The target is BolA, a small gammaproteobacterial protein associated with cell shape and division. Its binding site combines the exposed edge of a beta sheet with a neighbouring helical surface of charged and hydrophobic side chains.

Target sequence: METNQVETLLKDALSLDEIIVKANGSHYEVIAVGTCFDGLRRLKREQLIYGPLMDTIKDGTIHAVSIRAFTPDEWQKERKFILPQ

Starting sequence of the 92-residue minibinder: PPRLDLTVKVRREGDNVKAYVIDENGNEYTFILTPDEEDEDGNVYTTTVRDDDTGEILTLYVLIDSDGEAALFQIEIGDWAYVVPATLIDDN

Predicted complex (target, then binder):
């Protein structure tokens, strides 16, 4: 599954300010930024992200997903350590 | 992030869930997870373990979908979460 397909799937399902998807074989890293995460416990944020991917995880296309979820305010503080400047 | 190649089977055990995890080196781990008190749907089970080598606290979850047919196994380490499929075996 291409990273663009994962990005589109998540953008269609969630109101995201930013999304970054990287693939390493069938392992995927997702970094998602959105106000939809405000006030949610960590598990709930993670469920919002992998929920749209559930069928793909179940059928074995995605073997594993690593997830980091940020509100825009949290992302302002963290993006310098995660993205190239 | 580090890759985790895990084979996970889970089964219901009373009110709890038992998870059988095999890592890429063939090491076997067994965990008992209890209902997550903050999950009102009754589909989330959790436990915490401490990694003896690093001292990090790992939060483990088993999530069983609303149909009761499929499961996910999740590990939270530091600021990231790792989600893999789990096979739900015998409900009795």
């Amino acid at each position: 599954m291409e990273t663009n397909q994962v990005e589109t799937l998540l953008k269609d399902a969630l109101s995201l300010d930013e999304i970054i998807v990287k693939a390493n074989g069938s392992h995927y890293e997702v970094i998602a930024v959105g106000t939809c995460f405000d006030g949610l416990r960590r598990l709930k944020r993670e469920q919002l992200i992998y929920g749209p991917l559930m069928d793909t995880i179940k059928d074995g296309t995605i073997h594993a997903v690593s997830i980091r979820a940020f509100t825009p305010d949290e992302w302002q503080k963290e993006r310098k350590f995660i993205l190239p400047q | 992030p580090p890759r985790l190649d895990l084979t996970v089977k889970v089964r219901r055990e009373g009110d709890n869930v038992k998870a059988y995890v095999i890592d890429e080196n063939g090491n076997e781990y067994t965990f008992i997870l209890t209902p997550d008190e903050e999950d009102e749907d009754g589909n989330v089970y959790t436990t915490t373990v401490r990694d003896d080598d690093t001292g990090e606290i790992l939060t483990l979850y088993v999530l069983i979908d609303s149909d009761g047919e499929a499961a996910l196994f999740q590990i939270e380490i530091g600021d990231w979460a790792y989600v893999v499929p789990a096979t739900l075996i015998d409900d009795n």

All structures and binding outcomes here were computed, with no experimental measurements behind them.

At the start, the binder's strand from Trp80 to Pro85 lay along the target's sheet, with Ala81 and Val83 making backbone hydrogen bonds to the target's Ile67 and Val65. Adjacent binder strands covered the target's Leu43, Glu46, Gln47, Tyr50 and Met54, while acidic binder residues paired with its Arg41, Arg42, Lys58 and Arg68.

Introducing Asp5Asn + Leu63Ala + Leu72Glu into the binder decreased its predicted affinity. Residue 5 moved its hydrogen bond from the target's His27 to His63. Ala63 no longer reached the target's Gln47, and Glu72 kept the target's Tyr50 but lost Met54. Contacts with the target's Lys58 also vanished, though a salt bridge to its Lys44 appeared. Placing a charge against a hydrophobic patch may have been costly, but the changes cannot be separated. The starting design stayed.

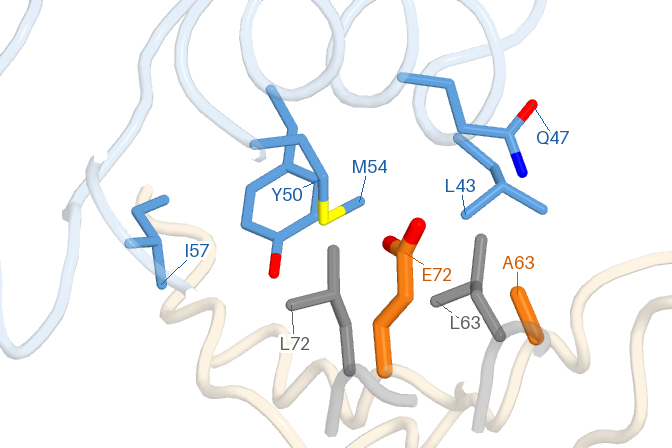
Leu72Glu and Leu63Ala near the target's Gln47, Tyr50 and Met54, with old side chains gray, new ones orange and target residues blue. In every panel, a dashed line is a polar contact in that particular model; the text goes by what most predictions agree on, which may be fewer bonds.

Consider Glu38Val, which was predicted to leave binding alone. Valine still rested against the target's Arg41 but could not form the glutamate's salt bridge. That bridge seemed dispensable, perhaps because the binder's Asp36 also paired with this arginine. Glu38 was retained.

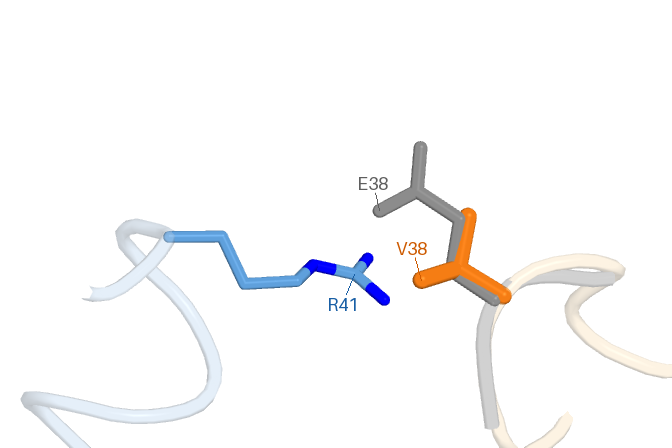
Glu38Val beside the target's Arg41.

The Tyr82His variant looked, in the model, like a better binder than the starting design. Tyrosine had simply leaned on the target's Ser66, whereas histidine hydrogen-bonded to it. The smaller ring, whose nitrogens can donate or accept a hydrogen bond, probably suited the serine hydroxyl better. This became the best design so far.

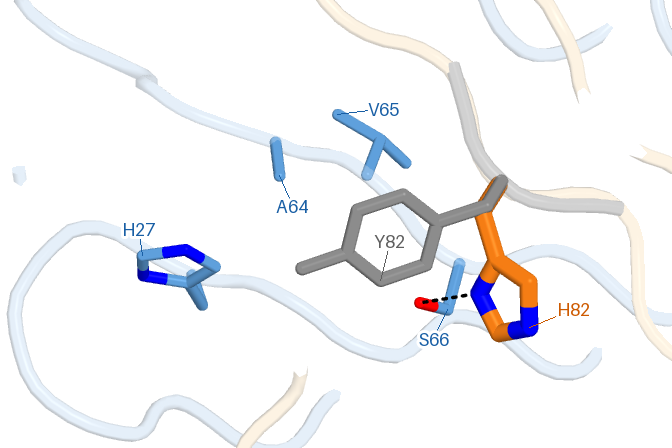
Tyr82His with the target's His27, Ala64, Val65 and Ser66.

Bottom line on Ala81Asp: poorer predicted binding. Aspartate kept the backbone pairing with the target's Ile67 and gained a salt bridge to its Arg42, but also brought negative charge close to its Glu46. The binder's Gln74 and Glu76 both lost contact with that glutamate. Repulsion and crowding plausibly outweighed the new bridge, and Ala81 stayed.

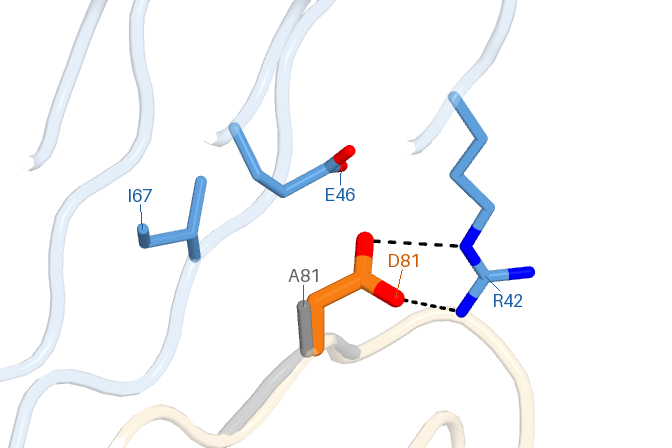
Ala81Asp among the target's Arg42, Glu46 and Ile67.

Introducing Leu63Ile + Leu72Ala + Pro85Ala left the predicted affinity essentially unchanged. Ile63 only grazed the target's Gln47 and Tyr50, and the binder's Asp65 lost its salt bridge to the target's Lys58. Despite their size, the alanines preserved the old contacts, Ala72 with the target's Tyr50 and Met54, and Ala85 with its Ile57. The set was not adopted.

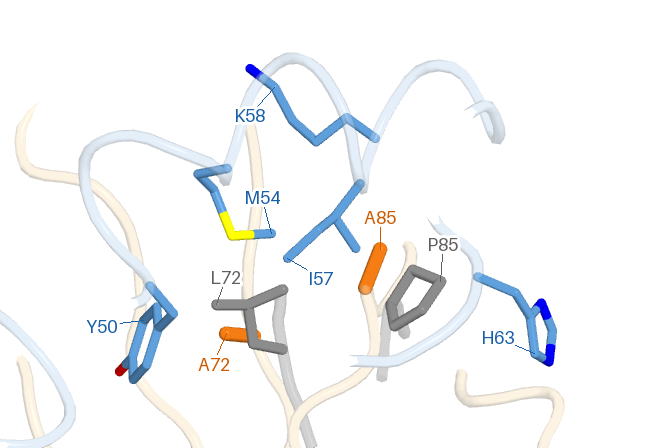
Leu72Ala and Pro85Ala facing the target's Tyr50, Met54 and Ile57.

Consider Pro2Tyr + Gln74Arg + Ile77Met + Val83Ile, which worsened binding in the prediction. Arg74 replaced a hydrogen bond to the target's Glu46 with a salt bridge, but sat near the like-charged Arg42. Ile83 extended its contacts from the target's Tyr50 to Val65 and Ile67, while Tyr2 and Met77 offered little. Charge repulsion or crowding between the target's helix and sheet could explain the loss. None was kept.

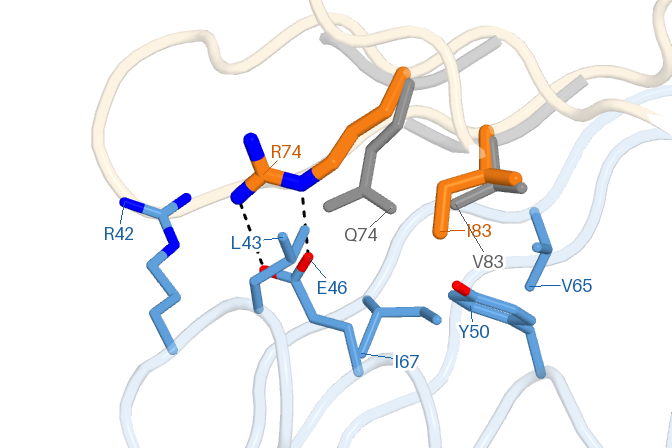
Val83Ile and Gln74Arg with the target's Arg42, Glu46, Tyr50 and Ile67.

The Leu4Phe variant looked like neither a better nor a worse predicted binder than the best design so far. Leucine had brushed the target's His27, and phenylalanine merely brushed His27 and Ala64. The larger ring apparently found little to bury itself against, and Leu4 remained.

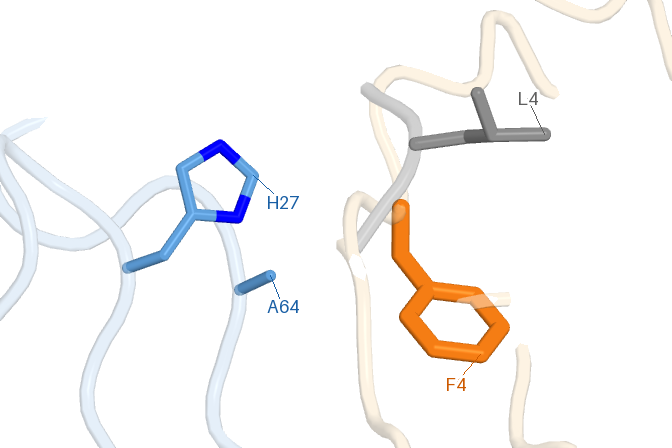
Leu4Phe near the target's His27 and Ala64.

Bottom line on Arg3Met + Leu72Met + Val83Met: weaker computed binding. All three methionines reached further. Met3 settled on the target's His27 and Ala64 to Ser66, Met72 added the target's Ile57, and Met83 added its Ile67. These contacts do not explain the decline, although immobilizing flexible side chains generally has a cost. The changes were dropped.

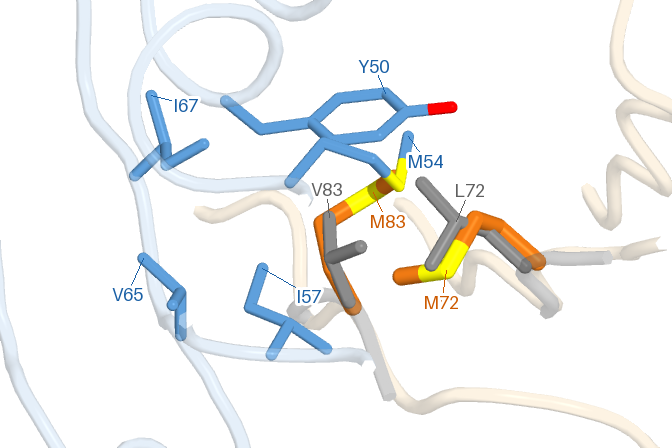
Val83Met and Leu72Met against the target's Tyr50, Met54, Ile57 and Ile67.

Introducing Glu38Arg + Leu63Ala + Gln74Arg + Pro85Val sharply decreased the predicted affinity. Arg38 put positive charge beside the target's Arg41, which lost its salt bridges to both binder positions 36 and 38. Arg74 again paired with the target's Glu46 while approaching Arg42. Ala63 lost the target's Gln47, and Val85 had only a light hold on its Ile57. Bringing arginines up to an already positive patch was a likely contributor, and the design was set aside.

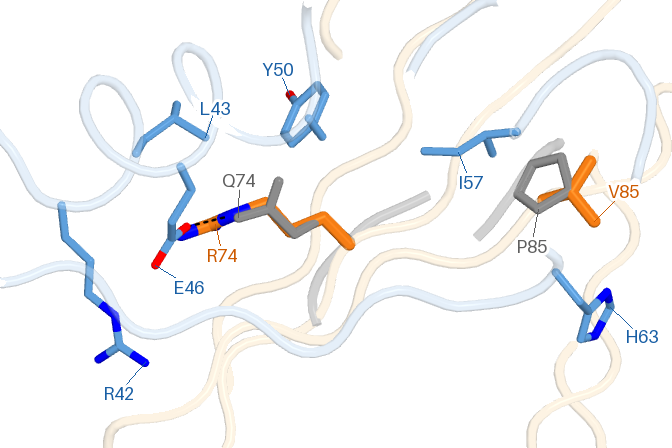
Gln74Arg and Pro85Val with the target's Arg42, Glu46 and Ile57.

Consider Pro2Leu + Leu60Ile + Asp65Ala, which had no clear effect on modelled binding. Residue 2 gained a backbone hydrogen bond to the target's Glu29, residue 60 stayed out of the interface, and Ala65 gave up the salt bridge to the target's Lys58. Either these effects were small or they cancelled. Nothing was carried forward.

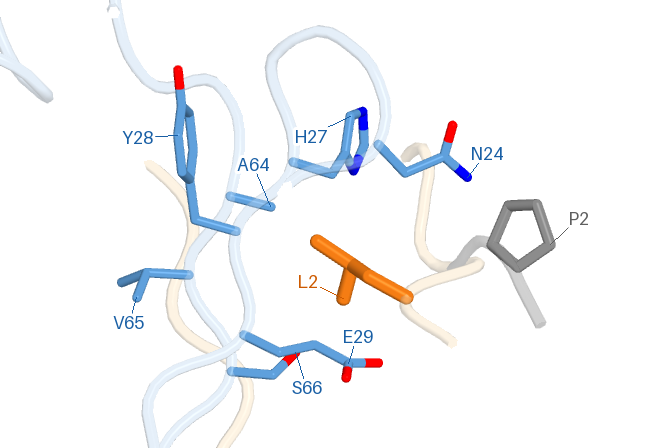
Pro2Leu near the target's His27, Tyr28 and Glu29.

The Leu4Asn + Leu63Gln + Leu72Phe variant was predicted to bind about as well as the best design so far. Asn4 remained peripheral. Where leucine had rested on the target's Gln47, Gln63 hydrogen-bonded to both Gln47 and Tyr50. Phe72 shifted away from the target's Tyr50 to cover Met54, Ile57 and Lys58. This surface seemed to accept more than one arrangement, but the set was not kept.

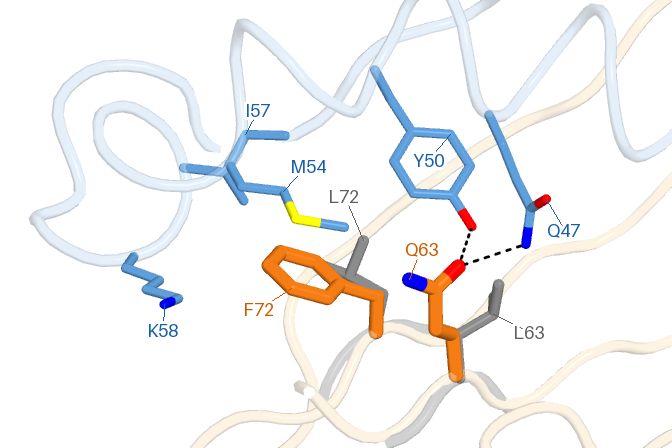
Leu72Phe and Leu63Gln along the target's Gln47, Tyr50, Met54, Ile57 and Lys58.

Bottom line on Tyr20Trp + Leu63Val + Ala70Ser + Asp79Gly: improved predicted binding. Ser70 turned a nonpolar contact with the target's Lys58 into a hydrogen bond, and the binder's Asp67 gained a salt bridge to that lysine. Gly79 surrendered a salt bridge to the target's Arg68 but made backbone hydrogen bonds with both Arg42 and Arg68, perhaps because glycine lets a loop turn more freely. Val63 touched the target only lightly, and Trp20 made no lasting contact. No single change could be credited, and all four were carried forward.

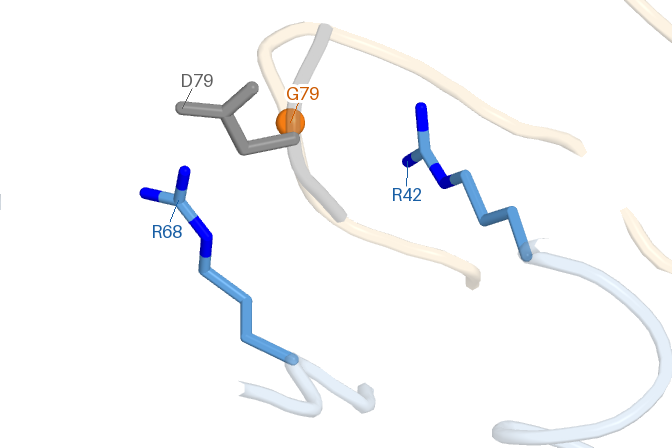
Asp79Gly beside the target's Arg42 and Arg68.

Introducing Gly78Arg left the computed affinity about where it was. Glycine had no persistent target contact in the preceding design, and arginine hardly reached the target's Arg68. Some contacts with the target's Arg42 and His27 faded without evident penalty. The new charge was probably too exposed to matter much, and Gly78 stayed.

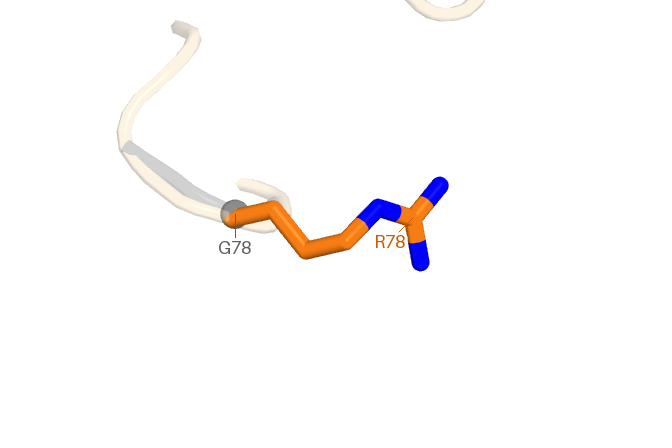
Gly78Arg, with no target residue near enough to be drawn.

Consider Val83Tyr, which was expected to leave binding much the same. Tyrosine preserved the contact with the target's Tyr50 and the backbone pairing with its Val65, reached its Ile67, and hydrogen-bonded to its Glu46. Meanwhile, the binder's Ser70 lost its hydrogen bond to the target's Lys58. A large residue evidently could fit here, with gains perhaps offset elsewhere. Val83 was retained.

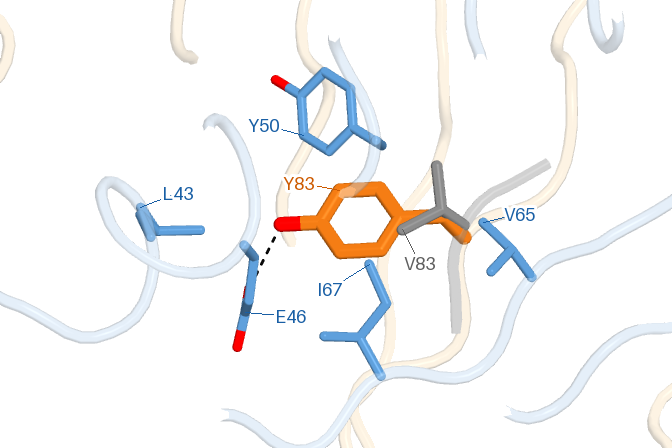
Val83Tyr among the target's Glu46, Tyr50, Val65 and Ile67.

The Gln74Val variant looked like a better predicted binder than the best design so far. Valine abandoned glutamine's hydrogen bond to the target's Glu46 and only skimmed Glu46 and Tyr50. However, the binder's Glu76 now lay against that glutamate, and its Tyr61 hydrogen-bonded to the target's Arg41. Compact, beta-branched valine favors strands and may have let its neighbours settle. Val74 was kept.

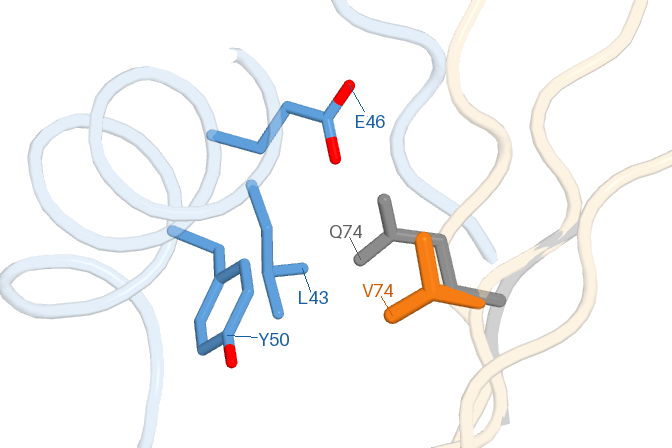
Gln74Val near the target's Leu43, Glu46 and Tyr50.

Bottom line on Pro1Ser + Leu72Ala + Pro85Ala: stronger modelled binding. Ser1 lost proline's faint contact with the target's Glu29, and the binder's Leu4 exchanged a backbone hydrogen bond to the target's His27 for contact with its Ala64. Ala72 still met the target's Tyr50 and Met54, while Ala85 touched Lys58 as well as Ile57. The same alanines had brought no gain alongside Leu63Ile, so the benefit may have depended on their companions or on the changes adopted since. This became the best design so far.

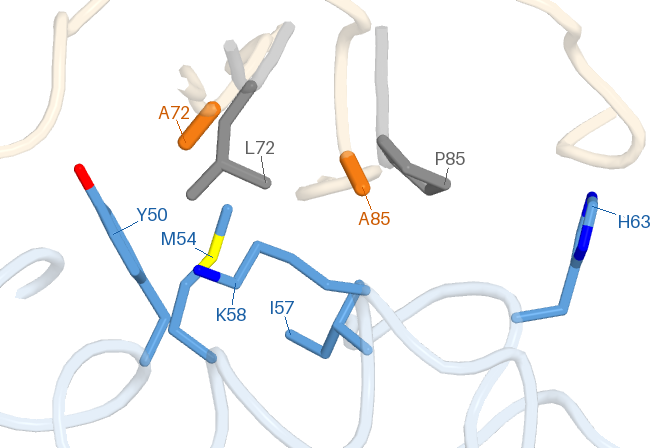
Leu72Ala and Pro85Ala with the target's Tyr50, Met54, Ile57 and Lys58.

Introducing Tyr61Arg + Val74Trp + Ala81Met + Ala85Arg greatly decreased the predicted affinity. Arg61 lost tyrosine's hydrogen bond to the target's Arg41, which also lost its salt bridge to the binder's Asp36. Trp74 spread across the target's Leu43, Glu46, Gln47 and Tyr50, Met81 reached nothing that alanine had not, and Arg85 added a backbone bond to the target's His63. Extra bulk around the target's Glu46 and added positive charge were both plausible causes. All were discarded.

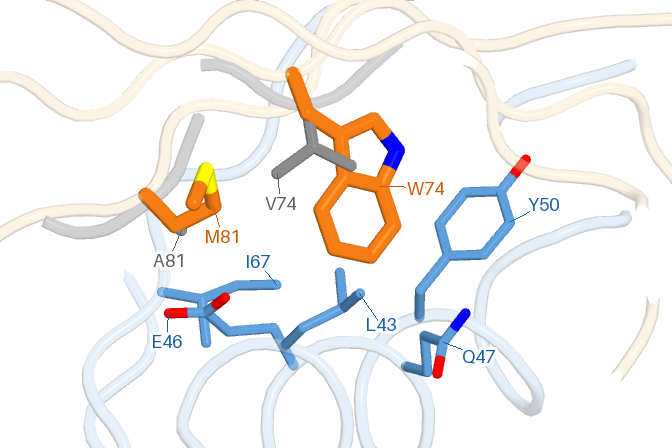
Ala81Met and Val74Trp around the target's Leu43, Glu46, Gln47 and Tyr50.

Consider Asp65Tyr + Ala81Lys + His82Tyr, which made predicted binding much worse. Tyr65 made firmer contact with the target's Met54, but the binder's Ala72 lost it. Lys81 formed a salt bridge with the target's Glu46, yet lay near its Arg42 and no longer made the backbone pairing with its Ile67. Tyr82 forfeited the hydrogen bond to the target's Ser66. Disruption of the paired strands probably outweighed new salt bridges to the target's Lys44, and the design was not kept.

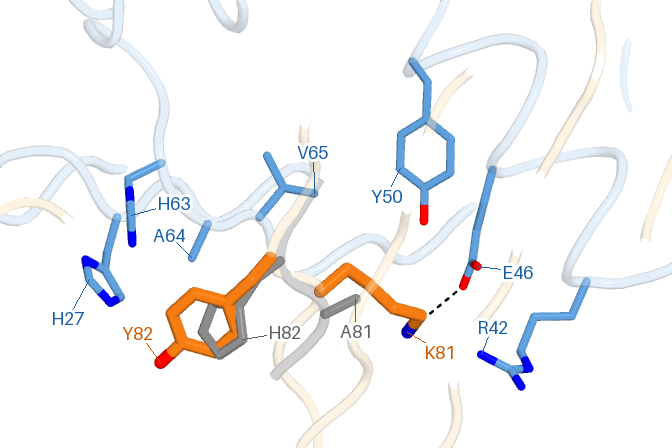
Ala81Lys and His82Tyr, with the old binder laid onto the new pose, near the target's Arg42, Glu46 and Ala64.

The best design overall carried Pro1Ser + Tyr20Trp + Leu63Val + Ala70Ser + Leu72Ala + Gln74Val + Asp79Gly + Tyr82His + Pro85Ala. It was predicted to bind far better than the starting design, with a confidently modelled interface.

Final sequence: SPRLDLTVKVRREGDNVKAWVIDENGNEYTFILTPDEEDEDGNVYTTTVRDDDTGEILTLYVVIDSDGESAAFVIEIGGWAHVVAATLIDDN

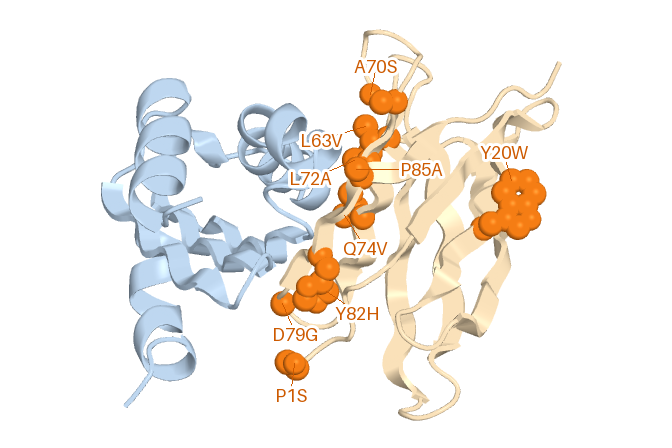
The whole final complex, with the target pale blue, the binder pale orange and side chains that differ from the start as orange spheres.

The predictions favored a binder that extended the target's sheet, with binder positions 81 and 83 pairing with the target's Ile67 and Val65, and Trp80 lying across its Glu29, Ile31 and Ser66 to Arg68. The clearest side-chain preferences, each tested alone, were histidine at 82 for the target's Ser66, compact valine at 74, and alanine over aspartate at 81. Valine sufficed at 83, and alanines at 72 and 85 were enough to meet the target's Tyr50, Met54 and Ile57. Around this core, the favored design offered Asp36, Glu38 and Tyr61 to the target's Arg41, Glu76 to its Arg42, the Gly79 backbone to its Arg68, and Ser70 to its Lys58.

The predictions argued against charged or bulky residues at binder positions 74 and 81, although most of that evidence came from combined changes. Because the target's Arg42 and Glu46 sat side by side, each charge tried at those positions attracted one while facing repulsion from the other. Designs with new positive charge near the target's Arg41, or with broken strand pairing, were also disfavored, and enlarging side chains to reach more of the target was no reliable route to better predicted binding.